Student: The target is a bacterial GIY-YIG nuclease family protein: MSWYIYIIRCKDNRLYTGITKDLERRVKEHNSGYGCRFTKYRTPVQLVHSEEVISRPEALKRELEIKSLRRVKKLELIG

The starting binder is a nanobody, numbered sequentially along its chain: QVQLVETGGGLVQAGGSLRLSCVASGGTSGINSMGWFRQAPGKERDFVAGINLRGGITYYQDSVKGRFTISRDNAKNTVYLQMNSLKPEDTAVYYCKANVLRRGSSASIEIVWGRGTLVTVSS

Co-folded model of the target and the binder:
């Protein structure tokens, strides 16, 4: 059973980081406007990065690490 | 150290197909995910498709959905990009990327890029 840390790119090129057990479902939720407040009015979103870990605690730790990165460093992750 | 080599680029007419290959070598056990990016002349490198190797989850840029398919052959440490219904706008150098975990799930991510393979789509 895996957890994923992901980065989605919003329509306005802003980046959102999250975690989930199901990447496809979560991206669909974001694109339907039910993902979160940040992405609700910035759809469509595009999944541009993911990492796979085996536990929720590791996913949360990695999510925090990525969220603390400056944009230029986040862009290095996604190309 | 992970190294990536892309092959399969070339010249093709619009509407045609190409299959790109990315072979990973050198310490590949830590590879977490792989993907394809492209850079057209005068433009920034842009995401095309990605795959998580353990779960097999794939994801695509909207402009290539339905036309491109990313897949893998774990036995050969190879990821493919099948590109169908090619358009002149797909003309670019295509790069393979790997996200490599150091020391498993507690490690930082190292990014590795291939040297690229040129795809030219003529009208």
């Amino acid at each position: 059973m895996s957890w994923y840390i992901y980065i989605i790119r919003c329509k306005d090129n802003r980046l959102y980081t999250g975690i989930t057990k199901d990447l496809e479902r979560r991206v669909k939720e974001h694109n339907s406007g039910y993902g979160c407040r940040f992405t609700k009015y910035r759809t469509p979103v595009q999944l541009v990065h993911s990492e796979e870990v085996i536990s929720r605690p590791e996913a949360l730790k990695r999510e925090l690490e990525i969220k603390s990165l400056r944009r230029v460093k986040k862009l290095e992750l996604i190309g | 150290q992970v190294q990536l080599v892309e092959t399969g680029g070339g010249l093709v007419q619009a509407g045609g197909s190409l299959r790109l290959s990315c072979v990973a070598s050198g310490g590949t056990s830590g590879i977490n995910s792989m993907g394809w990016f492209r850079q057209a002349p005068g433009k920034e490198r842009d995401f095309v498709a990605g795959i998580n190797l353990r779960g097999g989850i794939t994801y695509y840029q909207d402009s290539v959905k339905g036309r491109f398919t990313i897949s893998r052959d774990n036995a050969k440490n190879t990821v493919y990009l099948q590109m169908n219904s090619l358009k002149p706008e797909d003309t670019a150098v295509y790069y393979c990327k790997a996200n490599v975990l150091r020391r498993g799930s507690s490690a930082s991510i190292e990014i590795v890029w291939g040297r690229g393979t040129l795809v030219t789509v003529s009208s």

Tutor: Every structure and outcome we discuss is a computational prediction, not a measurement.

Student: The backbone of binder G55 hydrogen-bonds to target E52, while binder S105 has no steady partner. Does G55M/S105K weaken the interaction?

Tutor: Yes, it weakens the predicted interaction, so the starting design stays. No reliable binding pose emerges, so contacts cannot explain the drop, and neither mutation can be blamed alone.

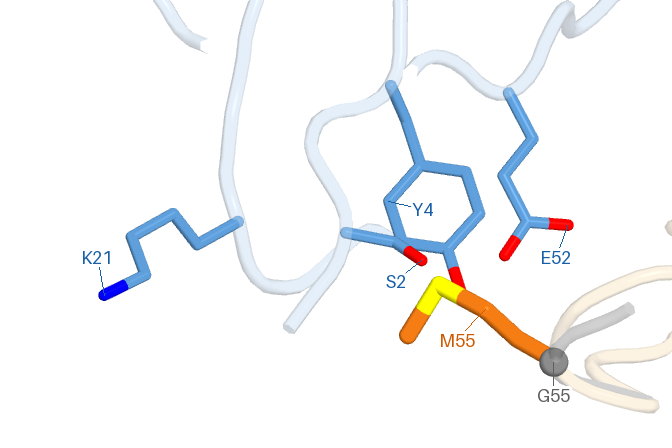
G55M overlaid on the earlier pose near target S2, Y4, K21 and E52, with the old residue gray, the new one orange and the target blue. Here and below, any dashes link polar atoms that lie close in one sampled model; a bond that most other predictions lack is treated as absent in the text.

Student: Binder I109, in CDR3, rests against target E51. How does I109W compare with the starting design in affinity?

Tutor: It is predicted to outperform it by far, and becomes the best design so far. The tryptophan covers target E51, V53 and R62, probably because its broad ring spans a surface that isoleucine cannot. Binder R103 gains a salt bridge to target E58, and binder K97 a hydrogen bond to target H49, though binder N32 and R54 give up some contact.

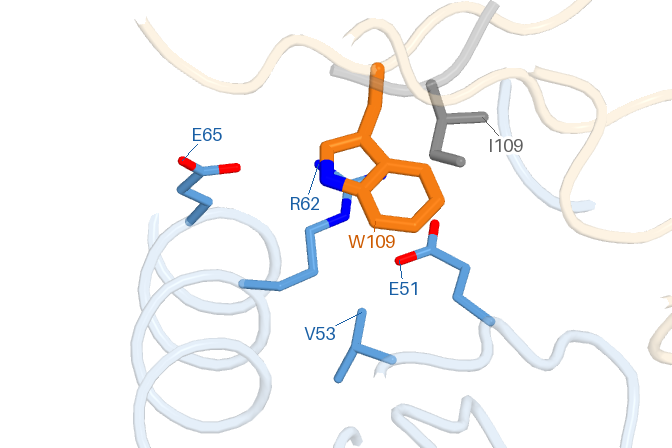
I109W beside target E51, V53, R62 and E65.

Student: Binder N52, in CDR2, touches target Y4 and E52 and hydrogen-bonds to S50. Does the N52Y design still hold on as well?

Tutor: No, it is predicted to hold on far less well, and N52 stays. The binder finds no convincing placement, perhaps because tyrosine is too bulky for this spot.

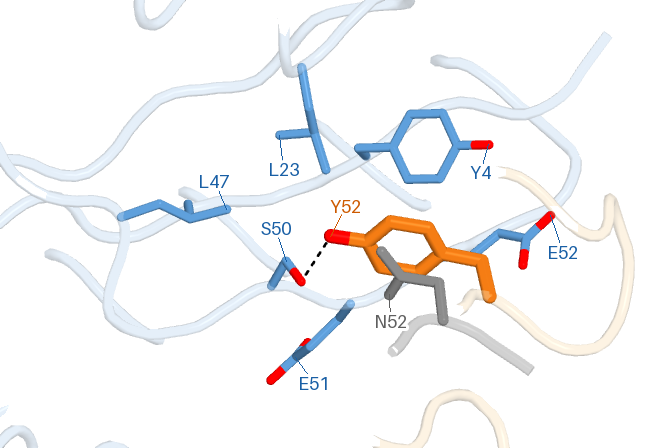
N52Y among target Y4, L23, L47, S50, E51 and E52.

Student: Binder I57 contacts target Y4, and binder Y59 lies against target L47 and S50, hydrogen-bonding to the latter's backbone. Does I57V/Y59V enhance binding?

Tutor: No, it sharply reduces predicted binding and is dropped. There is no dependable pose to inspect. Shortening both CDR2 side chains plausibly removes packing and the tyrosine's hydrogen bond, but their effects cannot be separated here.

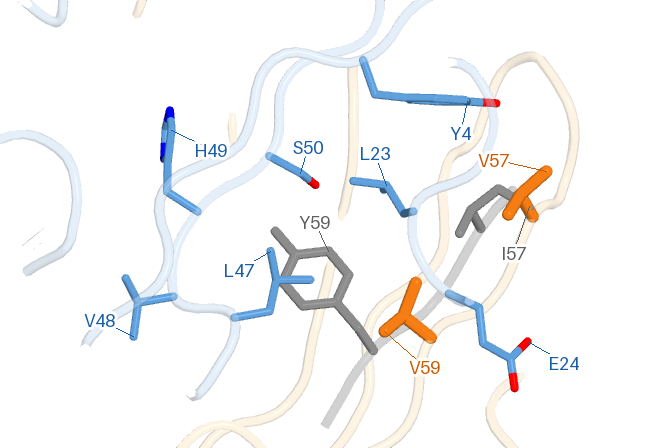
I57V/Y59V with target Y4, L23, E24 and L47 through S50.

Student: Back at binder N52, with its hydrogen bond to target S50, would N52L be a gain or a loss?

Tutor: A predicted gain, and N52L joins I109W in the best design so far. Leucine gives up the hydrogen bond and nestles against target Y4, S50 and E51. A medium-sized nonpolar side chain seems to suit the aromatic ring and neighbouring strand better than an amide does.

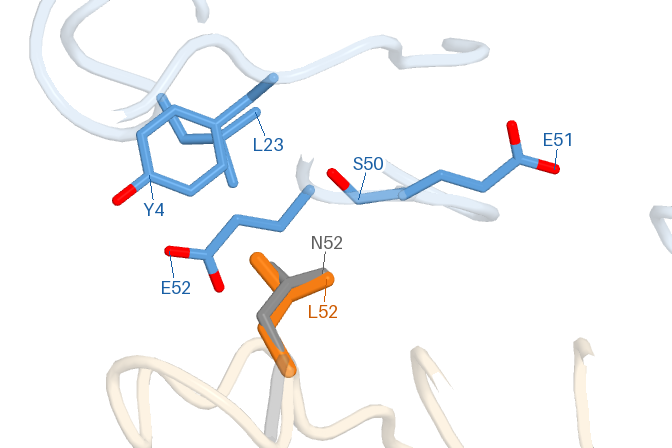
N52L among target Y4, L23, S50, E51 and E52.

Student: Binder W109 spans target E51, V53 and R62. Should W109V be avoided?

Tutor: Yes, predicted binding drops steeply, so tryptophan stays. Valine reaches only target R62, and the salt bridge from binder R103 to target E58 disappears. The large ring may both cover this patch and hold CDR3 in position.

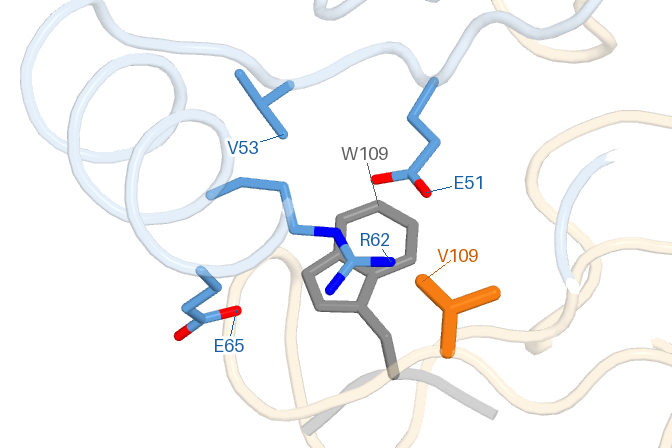
W109V beside target E51, V53, R62 and E65.

Student: Binder R54 leans on target E52 and I54, while binder N99 only grazes target H49 and S50. Does R54K/N99W weaken the interaction?

Tutor: Yes, it greatly weakens the modelled interaction, and neither mutation is kept. The lysine retains only target E52. The new tryptophan presses against target H49 and hydrogen-bonds to it and to the L77 backbone, but binder K97, R103 and W109 lose their respective contacts with target H49, E58 and V53. Its bulk may disturb CDR3, although R54K could also contribute.

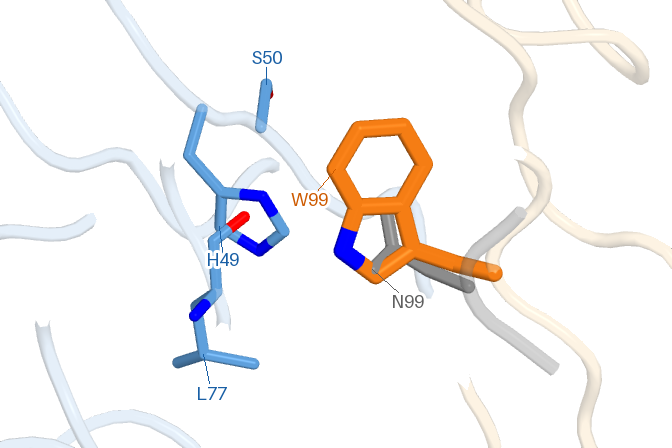
N99W near target H49, S50 and L77.

Student: Binder N32, in CDR1, hydrogen-bonds to the backbone of target E52. Does the N32R design hold on as well as before?

Tutor: No, its predicted hold is much poorer, so N32 stays. Arginine merely brushes target E52. Binder S33 loses its hydrogen bond to the target S50 backbone, and binder R54 and R103 lose contacts with target I54 and E58. A short polar side chain probably fits this strand more closely.

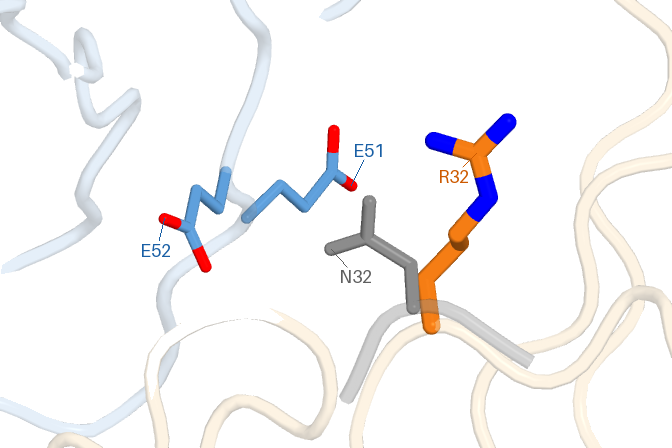
N32R next to target E51 and E52.

Student: Binder G55 makes its backbone hydrogen bond to target E52, and binder I111, in CDR3, touches target L77. Does G55R/I111L enhance binding?

Tutor: Yes, it enhances predicted binding, and both mutations enter the best design so far. Binder R55 and R54 now each hydrogen-bond to target S2 and form a salt bridge with target E52, though contact with target I54 is lost. Binder L111 reaches target E76 as well as L77. Charge pairing and broader packing could both help, so neither mutation gets sole credit.

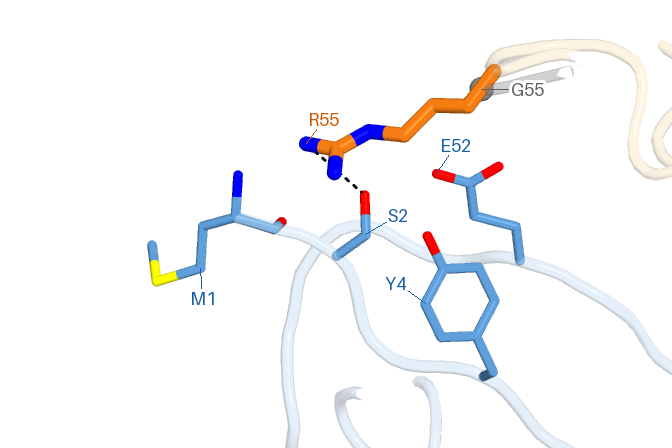
G55R near target M1, S2, Y4 and E52.

Student: Binder L52 sits against target Y4, S50 and E51. Would reverting it with L52N be a gain or a loss?

Tutor: A large predicted loss, so leucine remains. Asparagine only skims target Y4, S50 and E52. Binder Y59 and N99 gain hydrogen bonds, while binder R55 and D62 lose theirs to target S2 and Q46. Nonpolar packing here appears to matter in this background too.

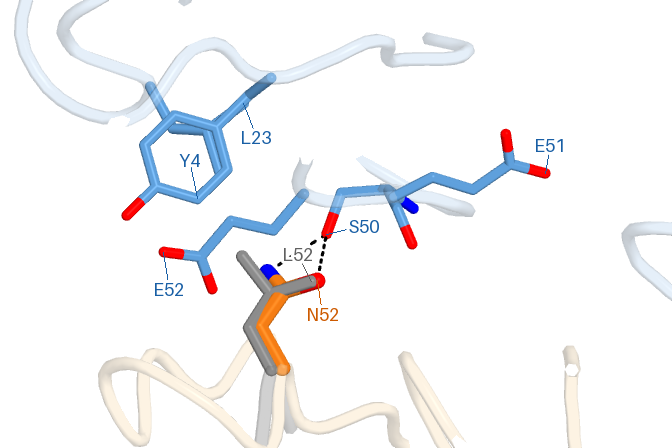
L52N among target Y4, L23, S50, E51 and E52.

Student: Binder I57 rests on target Y4. Should I57L be avoided?

Tutor: Not necessarily; it is predicted to be about neutral, though I57 is retained. Leucine lightly touches target Y4 and L23. Binder R54 regains target I54, while binder F37 and Y59 lose target G79 and V48, respectively. These shifts may roughly cancel.

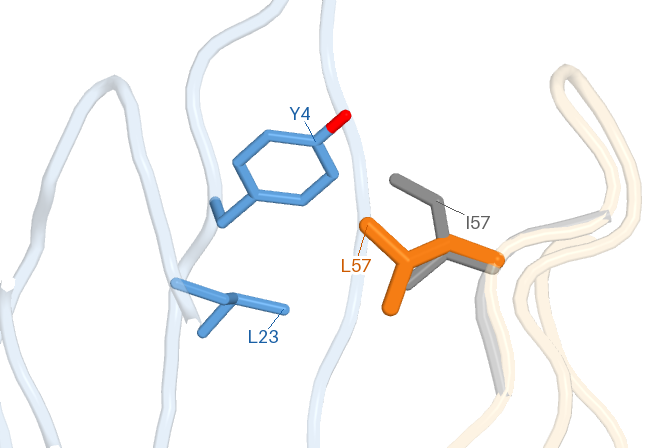
I57L beside target Y4 and L23.

Student: Binder R55 hydrogen-bonds to target S2 and pairs with the charge of target E52. Does R55P weaken the interaction?

Tutor: Yes, the computed interaction is far weaker, and arginine stays. Proline contacts target L23 instead, and binder S33, L52 and R54 lose contacts with target S50, E51 and S2. Besides removing the charge, proline restricts the backbone and lacks an amide hydrogen, so it may distort CDR2.

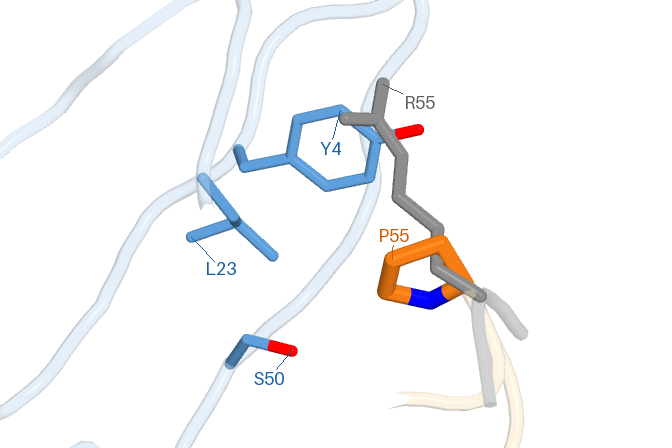
R55P near target Y4, L23 and S50, with the old binder overlaid on the new pose.

Student: Given that binder L52 fits against target Y4, S50 and E51, does the L52I design hold on as well?

Tutor: Yes, about as well in the prediction, so the best design so far keeps leucine. Isoleucine still meets target Y4 and S50, trading E51 for E52. Size and nonpolar character seem more important than exact branching.

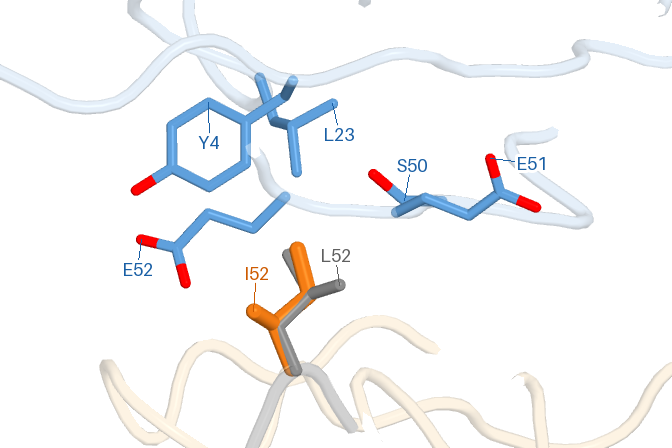
L52I among target Y4, L23, S50, E51 and E52.

Student: Binder Y59 lies along target L47, V48, H49 and S50 and hydrogen-bonds to the S50 backbone. Does Y59G enhance binding?

Tutor: No, it greatly reduces predicted binding and is discarded. Glycine makes no lasting contact, and binder Y60 and D62 lose their backbone hydrogen bonds to target Q46, although binder N32 gains packing against target E52. The tyrosine probably anchors this stretch of the binder to the strand.

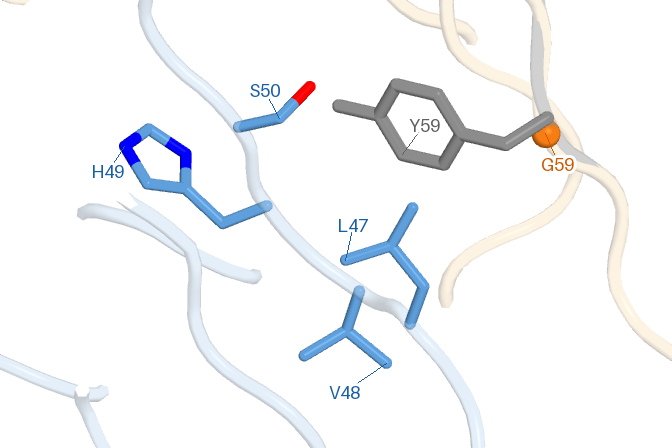
Y59G alongside target L47, V48, H49 and S50.

Student: Binder N99 sits just within reach of target H49, E51 and L77. Would N99L be a gain or a loss?

Tutor: Neither one, by the predictions, and N99 stays. Leucine fits more closely against those residues, but binder R55 loses its bonds to target S2 and E52, and binder Y59 loses target V48. The local gain may be offset by these losses.

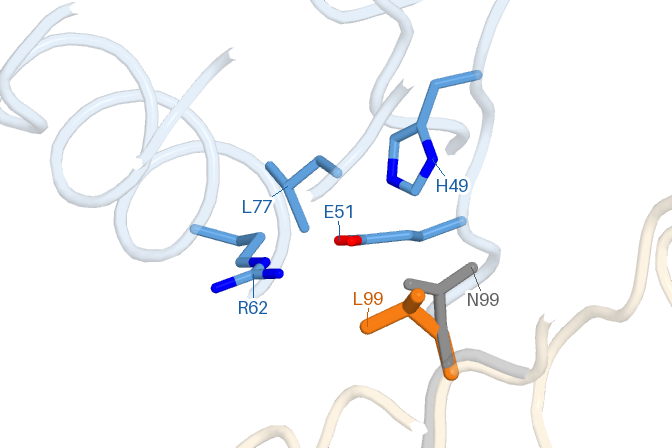
N99L near target H49, E51, R62 and L77.

Student: Binder R55 engages target S2 and E52, and binder W109 covers target E51, V53 and R62. Should R55T/W109T be avoided?

Tutor: Yes, predicted binding falls sharply, so neither is adopted. Binder T55 hydrogen-bonds to target E52, binder T109 to target E51 and R62, and binder S106 to target E58. Yet the ring's packing and the salt bridges of binder R55 and R103 are gone. The new hydrogen bonds apparently cannot compensate, though each mutation's share is unclear.

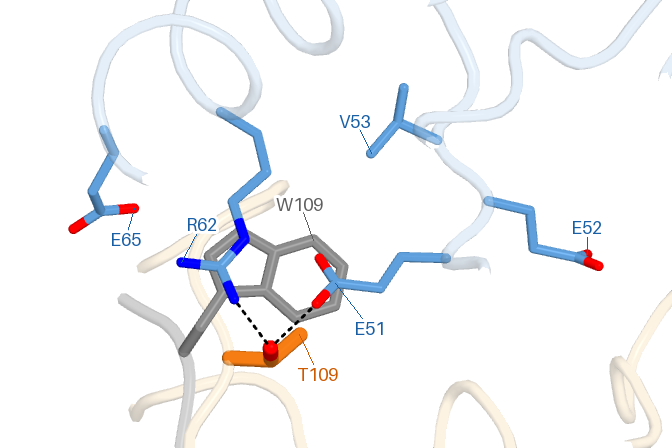
W109T beside target E51, E52, V53, R62 and E65.

Student: Binder L52 offers a nonpolar surface to target Y4, S50 and E51. Does L52D weaken the interaction?

Tutor: Yes, the predicted interaction weakens severely, and leucine is kept. No trustworthy pose emerges. Burying aspartate's charge would probably be costly, especially beside the acidic target residues E51 and E52.

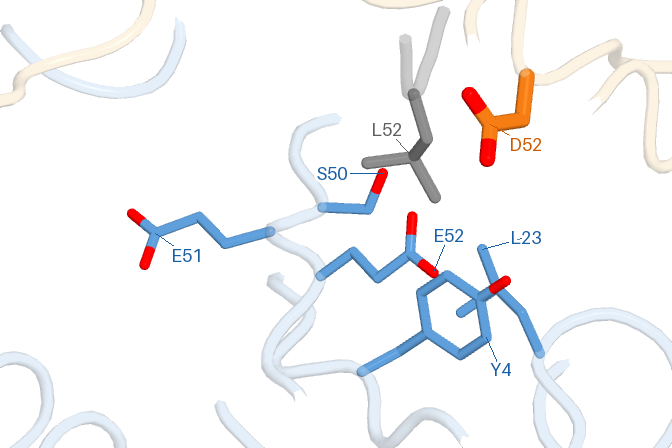
L52D among target Y4, L23, S50, E51 and E52.

Student: Which design comes out best overall?

Tutor: The one carrying N52L/G55R/W109 in place of I109, together with I111L: in full, N52L/G55R/I109W/I111L. Its interface is confidently modelled, and it is predicted to bind far better than the start. Its sequence is: QVQLVETGGGLVQAGGSLRLSCVASGGTSGINSMGWFRQAPGKERDFVAGILLRRGITYYQDSVKGRFTISRDNAKNTVYLQMNSLKPEDTAVYYCKANVLRRGSSASWELVWGRGTLVTVSS

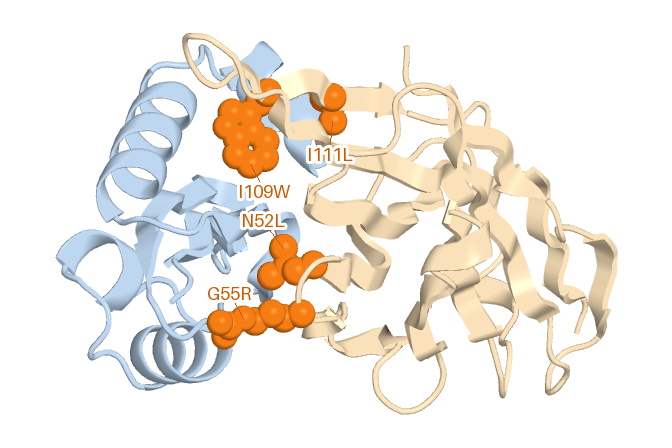
The final complex, with the target pale blue, the binder pale orange and the side chains changed by N52L/G55R/I109W/I111L as orange spheres.

Student: So what does this target want from a binder?

Tutor: The predictions favor close packing along the target strand from L47 to V53 and against nearby Y4. On the binder, that means tryptophan at 109, tyrosine at 59 and leucine or isoleucine at 52, with the short polar N32 and S33 hydrogen-bonding to the target backbone.

Around that core, they favor binder R55 together with L111, facing target E52 and the helical E76 and L77, respectively. A salt bridge from binder R103 to target E58 also accompanies the better designs. Binder positions 57 and 99 tolerate leucine without a clear benefit.

They argue against shrinking binder 59 or 109, placing asparagine, aspartate or tyrosine at 52, or using arginine at 32 or proline at 55. Tryptophan at 99 is suspect, though it appears only alongside another mutation. Overall, new contacts are predicted to help most when the core packing and backbone hydrogen bonds stay intact.